The starting design was a nanobody lying along a largely helical face of its target, a TerB family tellurite resistance protein from Parabacteroides.

Target sequence: MLKRDFILVQIEELTKVVLQIIMNRNTNAARHTPELIQTVYSSLKLDRPTLMTVQPEELIRQLDSDDNGGIPRLEIAVKTLIEESYLYPDEEQAMLQKAKTLLEYIQTHDNTFSLERVNMLDELERRIL

Starting binder: EVQLVESGGGLVQAGGSLRLSCAASGFTVDNNPFDWYRQAPGKQRVVVASIIGKIAILYSNSVKGRFTISRDNAKNTVYLQMNSLKPEDTAVYYCAAYEVNVRGYTATAYWGQGTQVTVSS

Modelled complex:
Amino acid sequence: MLKRDFILVQIEELTKVVLQIIMNRNTNAARHTPELIQTVYSSLKLDRPTLMTVQPEELIRQLDSDDNGGIPRLEIAVKTLIEESYLYPDEEQAMLQKAKTLLEYIQTHDNTFSLERVNMLDELERRIL
Amino acid sequence: EVQLVESGGGLVQAGGSLRLSCAASGFTVDNNPFDWYRQAPGKQRVVVASIIGKIAILYSNSVKGRFTISRDNAKNTVYLQMNSLKPEDTAVYYCAAYEVNVRGYTATAYWGQGTQVTVSS
């Protein structure tokens, strides 16, 4: 498998996991959600403490794997962090604020327009106090 | 038209085994996430096993080591092998599929009709 094909396949598969987390939340059948979240983080070789404390530029470098996949992988991690915030009410606002910071960095450093990213930022604004 | 048809339920003694099948038409099981749920009398429907692409196979703690989810792409069918069955596994079992549009970041859920599994002591 070429490196380019690997990142596309990885992003596609992880997106399916994130969509499952979202669907589970909406159906009251979310018993697998912590394990699905850990599956995403583990697949990215990342953890929540690193995601919460490391600056966006360095996160992108860590996630890049020499295939220019840093930004798309960080977007997956941010989507996962947003969904994880529903599980921890006491940490929710800090997690959402970090997700916003990361998405704003991606928006200013990615030449590709993403309607999905705009919609996520709008949703974050509604949830942040 | 998307259809999911469960089969393989029935009455079984504790310690026994059953294999549930969920035959899909109108979409491809290989490309889409798939769950088995169960609903015990008076309880909410809960997920027991999930298969999501090539990256995630998950089980609830109550069935780990006893149940195995799998799929057969040639038959467009998903299975739940249930071994070492206990009376507390008695429930209606449902398959659920999620037709995923990765580019559009959307998914649509489809449900089967359910199949009864009864485990006697």

Nothing here was measured: the interfaces were predicted, and a computational model judged each change in binding. Numbering runs sequentially along each chain, not by an antibody scheme.

The binder's CDR1 hydrogen-bonded to target Lys16 and Gln20, while CDR2 covered Glu13, Leu14, Val17 and Leu36. CDR3 reached across target Thr15, Leu19, Ile22 and Met23, and the framework met target His32 and Glu35. Each trial mutated the parent, the best design up to that point.

Trial 1 changed tyrosine 105 to phenylalanine and alanine 109 to leucine, both in CDR3. The tyrosine had rested against target Thr15, Leu19, Ile22, Lys79 and Glu116, and the alanine had grazed Met23. The pair was predicted to improve binding and became the parent. Phe105 kept the tyrosine's partners and added target Val18, Leu109 reached target Thr27, and the framework gained hydrogen bonds to target Ala30 and Arg31. Shedding the hydroxyl may have let the ring settle among nonpolar side chains, though neither mutation was tested alone.

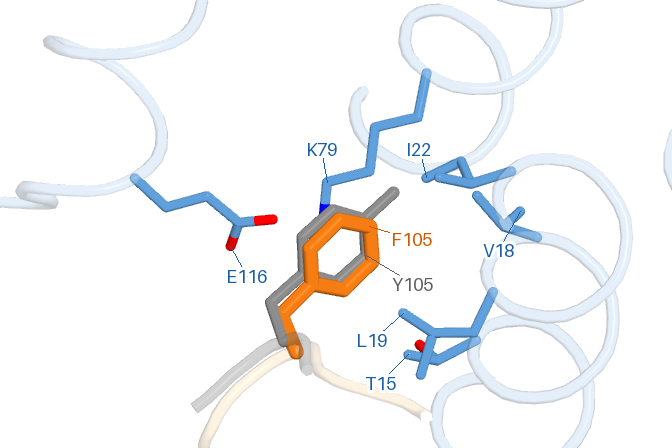
Tyrosine 105 to phenylalanine, with the old side chain gray, the new one orange, and target Thr15, Val18, Leu19, Ile22, Lys79 and Glu116 blue. The close-ups each come from a single predicted structure, whose polar contacts are dashed; the description keeps to bonds found in a majority of the models.

Trial 2 changed alanine 56 to valine in CDR2 and valine 100 to leucine in CDR3. The alanine had brushed target Thr39, and the valine had leaned on Lys16 and Leu19. This variant was predicted to bind far worse. Val56 only skimmed target Val17, Leu36 and Thr39, Leu100 found no new partner, and framework contacts with target Ala30 disappeared. Extra bulk at either site may have disturbed how the binder sat.

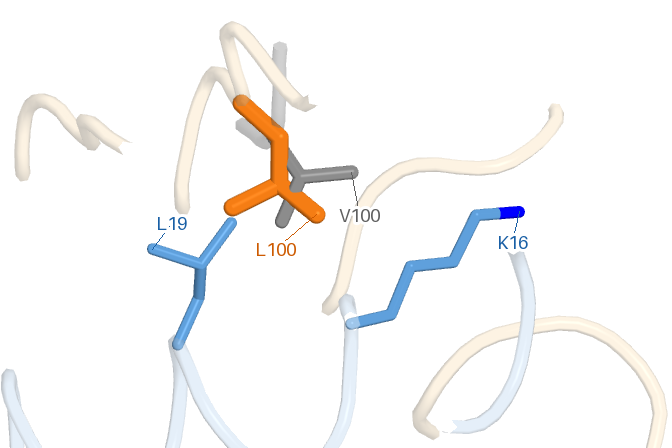
Valine 100 to leucine, beside target Lys16 and Leu19.

Trial 3 took valine 102 to arginine and phenylalanine 105 back to tyrosine. In CDR3, the valine had covered target Glu12, Thr15 and Lys16, next to the ring's site around Val18. The combination was predicted to impair binding severely. Arg102 held no lasting contact, Tyr105 kept only target Ile22, and CDR1 lost hydrogen bonds to target Lys16 and Gln20. Since tyrosine had fitted in the starting design, the long, charged arginine was the likelier cause of the disruption.

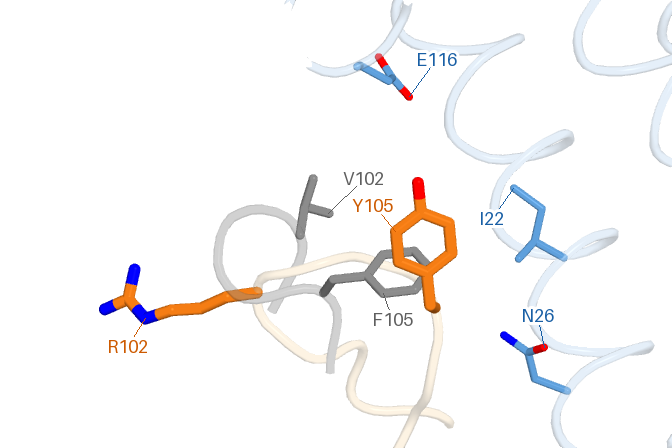
Phenylalanine 105 to tyrosine and valine 102 to arginine, with the old binder overlaid on the new pose near target Ile22, Asn26 and Glu116.

Trial 4 paired proline 33 to threonine in CDR1 with leucine 109 to valine in CDR3. The proline had lightly touched target Lys16 and Gln20, and the leucine had rested on Thr27. Together they were predicted to be very harmful. Thr33 engaged no more closely than proline had, Val109 moved to target Met23, and binder Tyr37 lost target Ala29 and Arg31. Threonine may have brought in a hydroxyl with no partner, but the mutations' effects could not be separated.

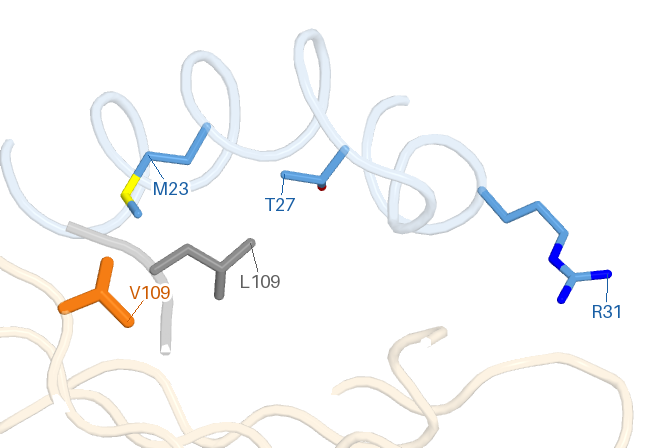
Leucine 109 to valine, with target Met23, Thr27 and Arg31.

Trial 5 changed aspartate 35 to lysine, at a CDR1 position that had hydrogen-bonded to target Gln20. The charge reversal was predicted to impair binding greatly. Lys35 still bonded to target Gln20 and also reached Asn24, while binder Tyr37 lost target Ala29 and Arg31. A long, positive side chain near that arginine may have cost more than the added hydrogen bonding returned.

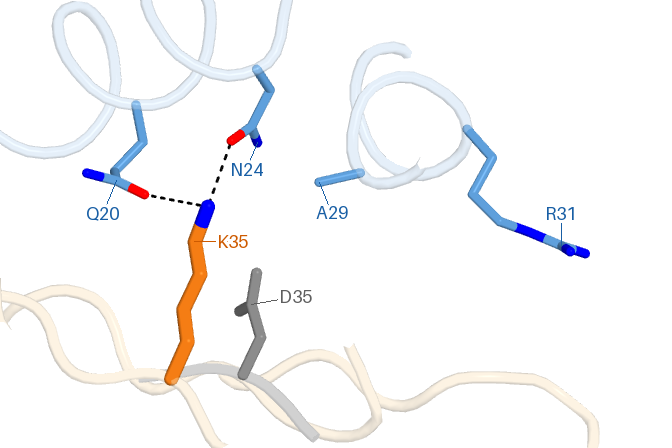
Aspartate 35 to lysine, among target Gln20, Asn24, Ala29 and Arg31.

Trial 6 changed threonine 106 to leucine and threonine 108 to tryptophan. These CDR3 residues had made glancing contact with target Leu19 and Met23, respectively. The variant was predicted to bind worse. Leu106 remained marginal, Trp108 found no stable partner, and backbone hydrogen bonds between the framework and target Ala30 were lost. The larger nonpolar side chains apparently had little target surface to bury against.

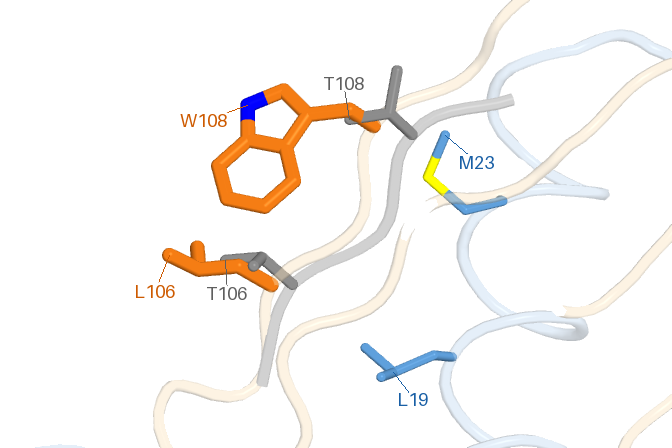
Threonine 106 to leucine and threonine 108 to tryptophan, with target Leu19 and Met23.

Trial 7 changed valine 100 to phenylalanine, where CDR3 lay against target Lys16 and Leu19. This mutation was predicted to be very harmful. The ring kept those neighbors and added target Gln20, but the framework lost contacts with target Ala30 and Arg31. As with leucine here, a larger side chain may have propped the binder away from the target elsewhere.

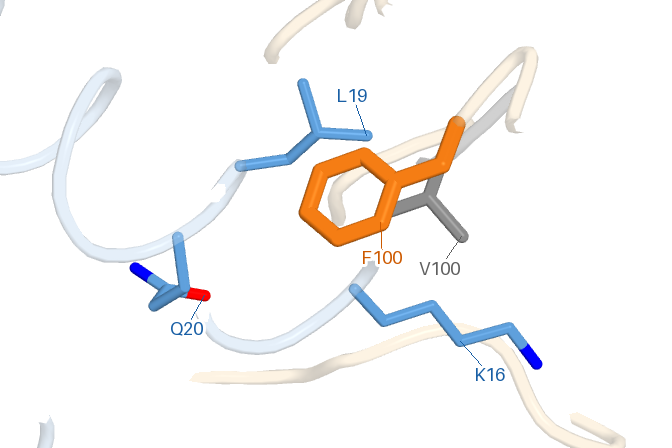
Valine 100 to phenylalanine, against target Lys16, Leu19 and Gln20.

Trial 8 changed asparagine 31 to threonine in CDR1. The asparagine had hydrogen-bonded to target Lys16 through its own backbone. The swap was predicted to be harmless but no real gain, so the parent stayed. Thr31 also bonded to target Lys16, suggesting that another small polar residue could do the same job.

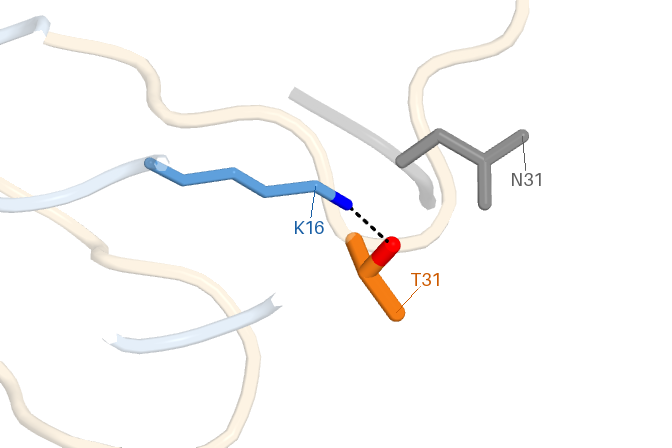
Asparagine 31 to threonine, next to target Lys16.

Trial 9 changed proline 33 to asparagine, where CDR1 had only grazed target Lys16 and Gln20. The mutant was predicted to bind better and became the parent. Asn33 hydrogen-bonded to target Gln20 and the backbone of Lys16, and binder Ile52 closed against both, although the framework gave up bonds to target Ala30 and Arg31. The amide probably supplied hydrogen bonding that proline could not, with a reach that threonine lacked.

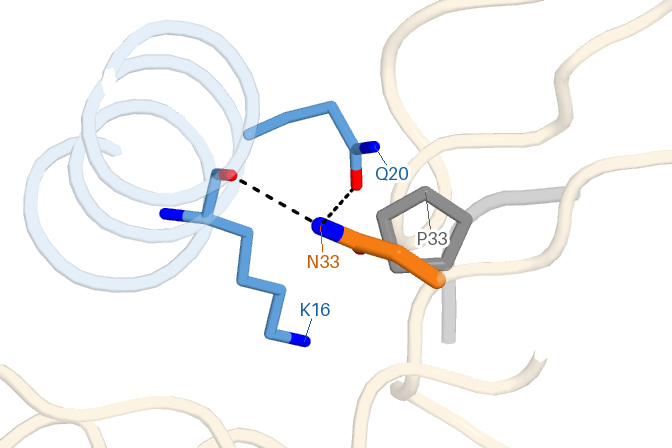
Proline 33 to asparagine, with target Lys16 and Gln20.

Trial 10 changed serine 50 to histidine and glycine 53 to arginine in CDR2. The serine had hydrogen-bonded to target His32, and the glycine had sat just within reach of Glu13 and Lys16. These mutations were predicted to impair binding severely. No reliable binding arrangement emerged, so new contacts could not be assigned. Crowding was a plausible cause, since both small residues had become much larger.

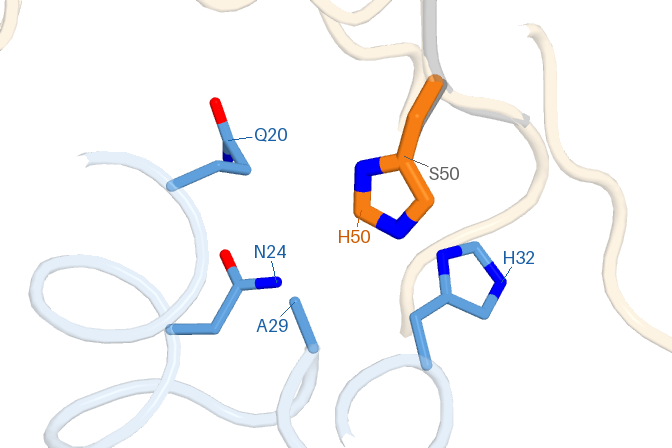
Serine 50 to histidine, with the variant overlaid on the parent's pose near target Gln20, Asn24, Ala29 and His32.

Trial 11 combined asparagine 31 to lysine in CDR1 with glycine 53 to aspartate in CDR2. The asparagine's backbone had bonded to target Lys16, and the glycine had skirted Glu13 and Lys16. The result was predicted to bind far worse. Lys31 preserved the backbone bond. Asp53 formed a salt bridge with target Lys16 but also approached Glu13, which lost its hydrogen bond to the backbone of binder Lys54. Repulsion between the acids, or between the new lysine and target Lys16, may have outweighed the salt bridge.

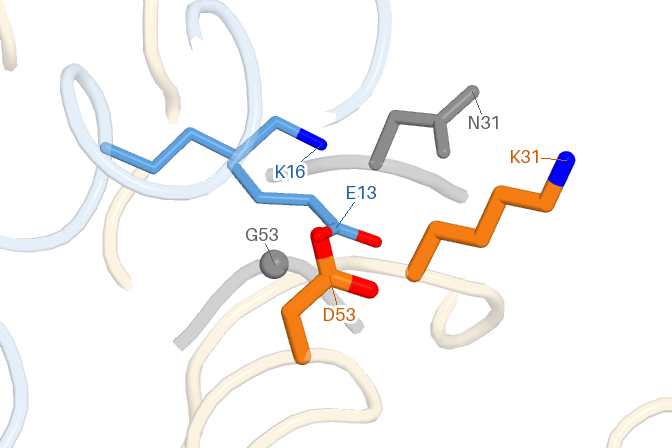
Glycine 53 to aspartate and asparagine 31 to lysine, beside target Glu13 and Lys16.

Trial 12 changed phenylalanine 105 to aspartate and alanine 107 to leucine in CDR3. The ring had nestled among target Val18, Leu19 and Ile22, and the alanine against Met23. The pair was predicted to be very harmful. The binder shifted, Asp105 made no persistent contact, and Leu107 moved onto target Leu19. A short, charged side chain was probably a poor substitute on this nonpolar patch, though the leucine may have contributed.

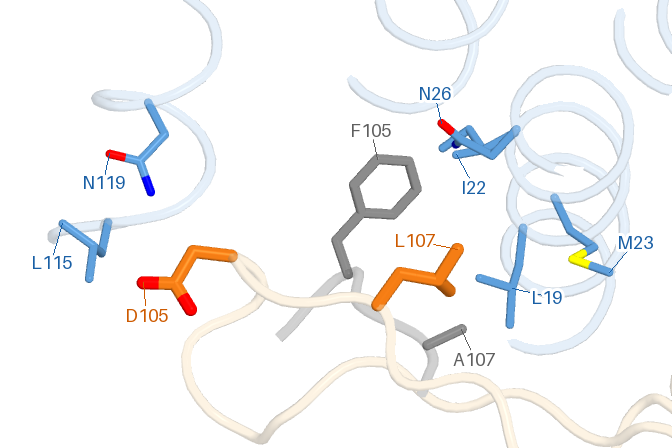
Phenylalanine 105 to aspartate and alanine 107 to leucine, with the old binder overlaid on the new pose near target Leu19, Ile22 and Met23.

Trial 13 changed phenylalanine 105 to isoleucine. The ring had spanned target Thr15, Val18, Leu19, Ile22, Lys79 and Glu116. This single mutation was predicted to impair binding greatly. Ile105 retained only target Glu116. Being hydrophobic was apparently not enough: the site seemed to need the length and flat face of the ring.

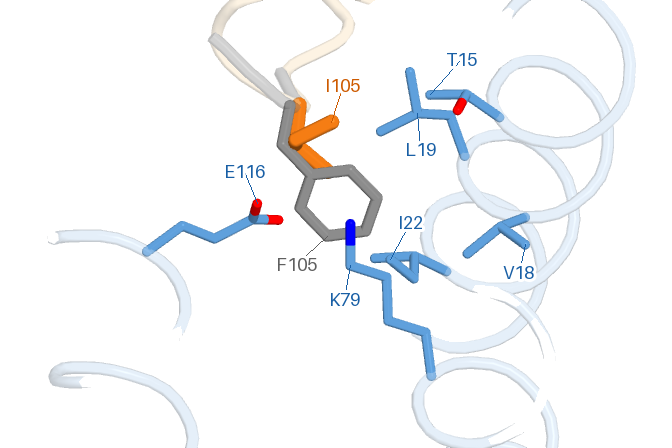
Phenylalanine 105 to isoleucine, with target Thr15, Val18, Leu19, Ile22, Lys79 and Glu116.

Trial 14 changed leucine 58 to isoleucine in CDR2 and tyrosine 98 to isoleucine in CDR3. The leucine had lain against target His32, Glu35 and Leu36, and the tyrosine against Gln20 and Met23. Predicted to bind about as well as the parent, the variant was not carried forward. Ile58 kept the same partners, and Ile98 kept target Gln20. Target Met23 lost binder positions 98 and 107 but gained Leu109, which may have compensated.

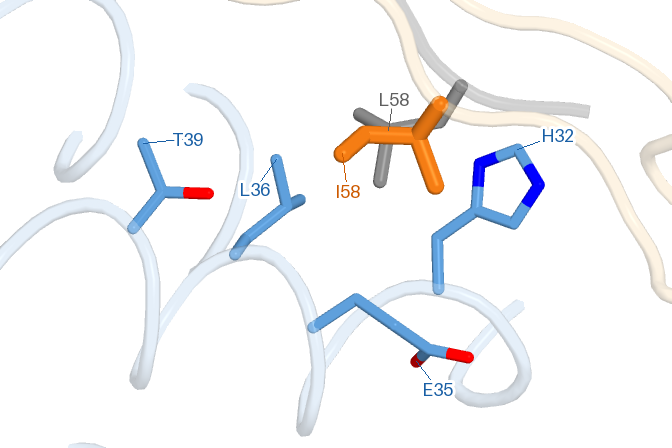
Leucine 58 to isoleucine, with target His32, Glu35, Leu36 and Thr39.

Trial 15 changed tyrosine 98 to tryptophan and alanine 107 to arginine. Both CDR3 residues had touched target Met23, and the tyrosine also Gln20. The mutations were predicted to be severely harmful. The binder could not be placed with confidence, leaving no contacts to explain the result. There may have been too little room around target Met23 for the enlarged side chains.

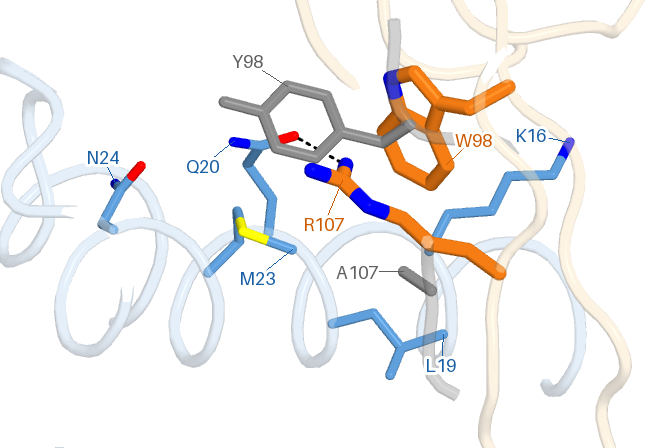
Tyrosine 98 to tryptophan and alanine 107 to arginine, near target Leu19, Gln20, Met23 and Asn24.

Trial 16 changed serine 50 to lysine, replacing the CDR2 residue that had hydrogen-bonded to target His32. The mutant was predicted to bind far worse. As in the trial with histidine here, its placement on the target was uncertain. This time the mutation stood alone, suggesting that the position could not accommodate a long, charged side chain.

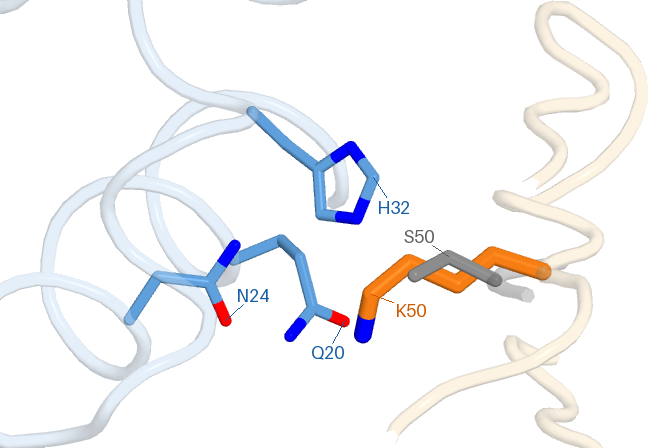
Serine 50 to lysine, near target Gln20, Asn24 and His32.

Trial 17 changed serine 50 to aspartate in CDR2 and asparagine 101 to isoleucine in CDR3. The serine had bonded to target His32, and the asparagine had brushed Leu19. Together they were predicted to impair binding sharply. Asp50 lost the hydrogen bond and merely skimmed target Gln20, Ile101 had no consistent partner, and binder Val47 came off target His32. Even a short charged residue may have been unable to replace the serine hydroxyl, although the isoleucine's share was unknown.

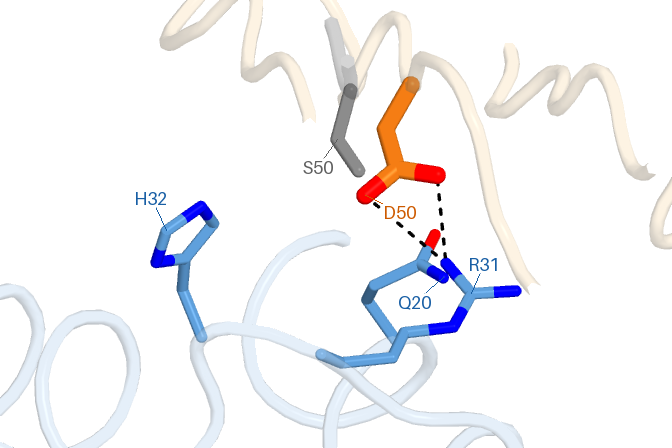
Serine 50 to aspartate, with target Gln20, Arg31 and His32.

Trial 18 changed valine 100 to tyrosine and phenylalanine 105 to tyrosine in CDR3. The valine had rested on target Lys16, and the phenylalanine in the site around Val18. This variant was predicted to bind much worse. Tyr100 touched target Lys16 and Leu19 and hydrogen-bonded to the Lys16 backbone, while binder Asn33 lost its own bond there. Tyr105 no longer reached target Val18. Competition with binder Asn33 and a poorer fit for the ring at 105 could both have contributed.

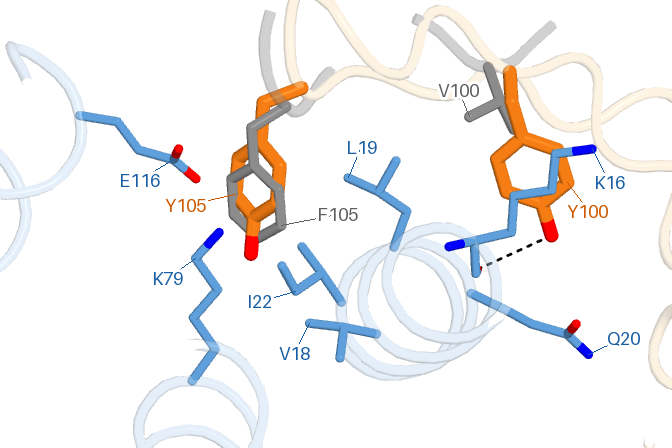
Phenylalanine 105 to tyrosine and valine 100 to tyrosine, with target Lys16, Val18, Leu19, Gln20 and Ile22.

The best design was the parent established in trial 9, carrying proline 33 to asparagine, tyrosine 105 to phenylalanine and alanine 109 to leucine. It was predicted to bind far better than the starting design, and its interface was modelled with confidence.

Final binder: EVQLVESGGGLVQAGGSLRLSCAASGFTVDNNNFDWYRQAPGKQRVVVASIIGKIAILYSNSVKGRFTISRDNAKNTVYLQMNSLKPEDTAVYYCAAYEVNVRGFTATLYWGQGTQVTVSS

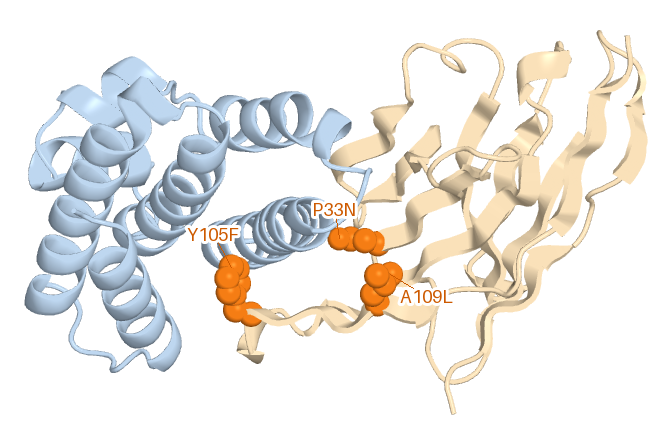
The final complex, with the target pale blue, the binder pale orange, and side chains that differ from the start as orange spheres.

The predictions favored a binder that met the target's nonpolar patch with a ring and its polar groups with compact hydrogen-bonding side chains. Phenylalanine at binder position 105 best suited target Val18, Leu19 and Ile22. Isoleucine could not replace it, and tyrosine missed Val18. Leu109 arrived with that phenylalanine but was not among the final design's main contacts, so its own value remained uncertain. On the polar side, the favored arrangement had binder Asn33 bonding to target Lys16 and Gln20, binder Asp35 to target Gln20, and the small, neutral binder Ser50 to target His32.

Around these anchors, the predictions favored keeping binder Val100, Val102 and Ala107 compact and nonpolar and Gly53 small, though of these only position 100 was tested alone. Binder Ile52 and Ile55 supplied further packing but were never varied. Threonine at 31 was tolerated, as were isoleucines at 58 and 98 together. The changes to avoid were extra bulk at 100, lysine at 35 or 50, and probably an acid beside target Glu13 or large side chains crowding target Met23. A new hydrogen bond or salt bridge did not by itself improve predicted binding, and seemed to pay only when the side chain also suited the surrounding space and charge.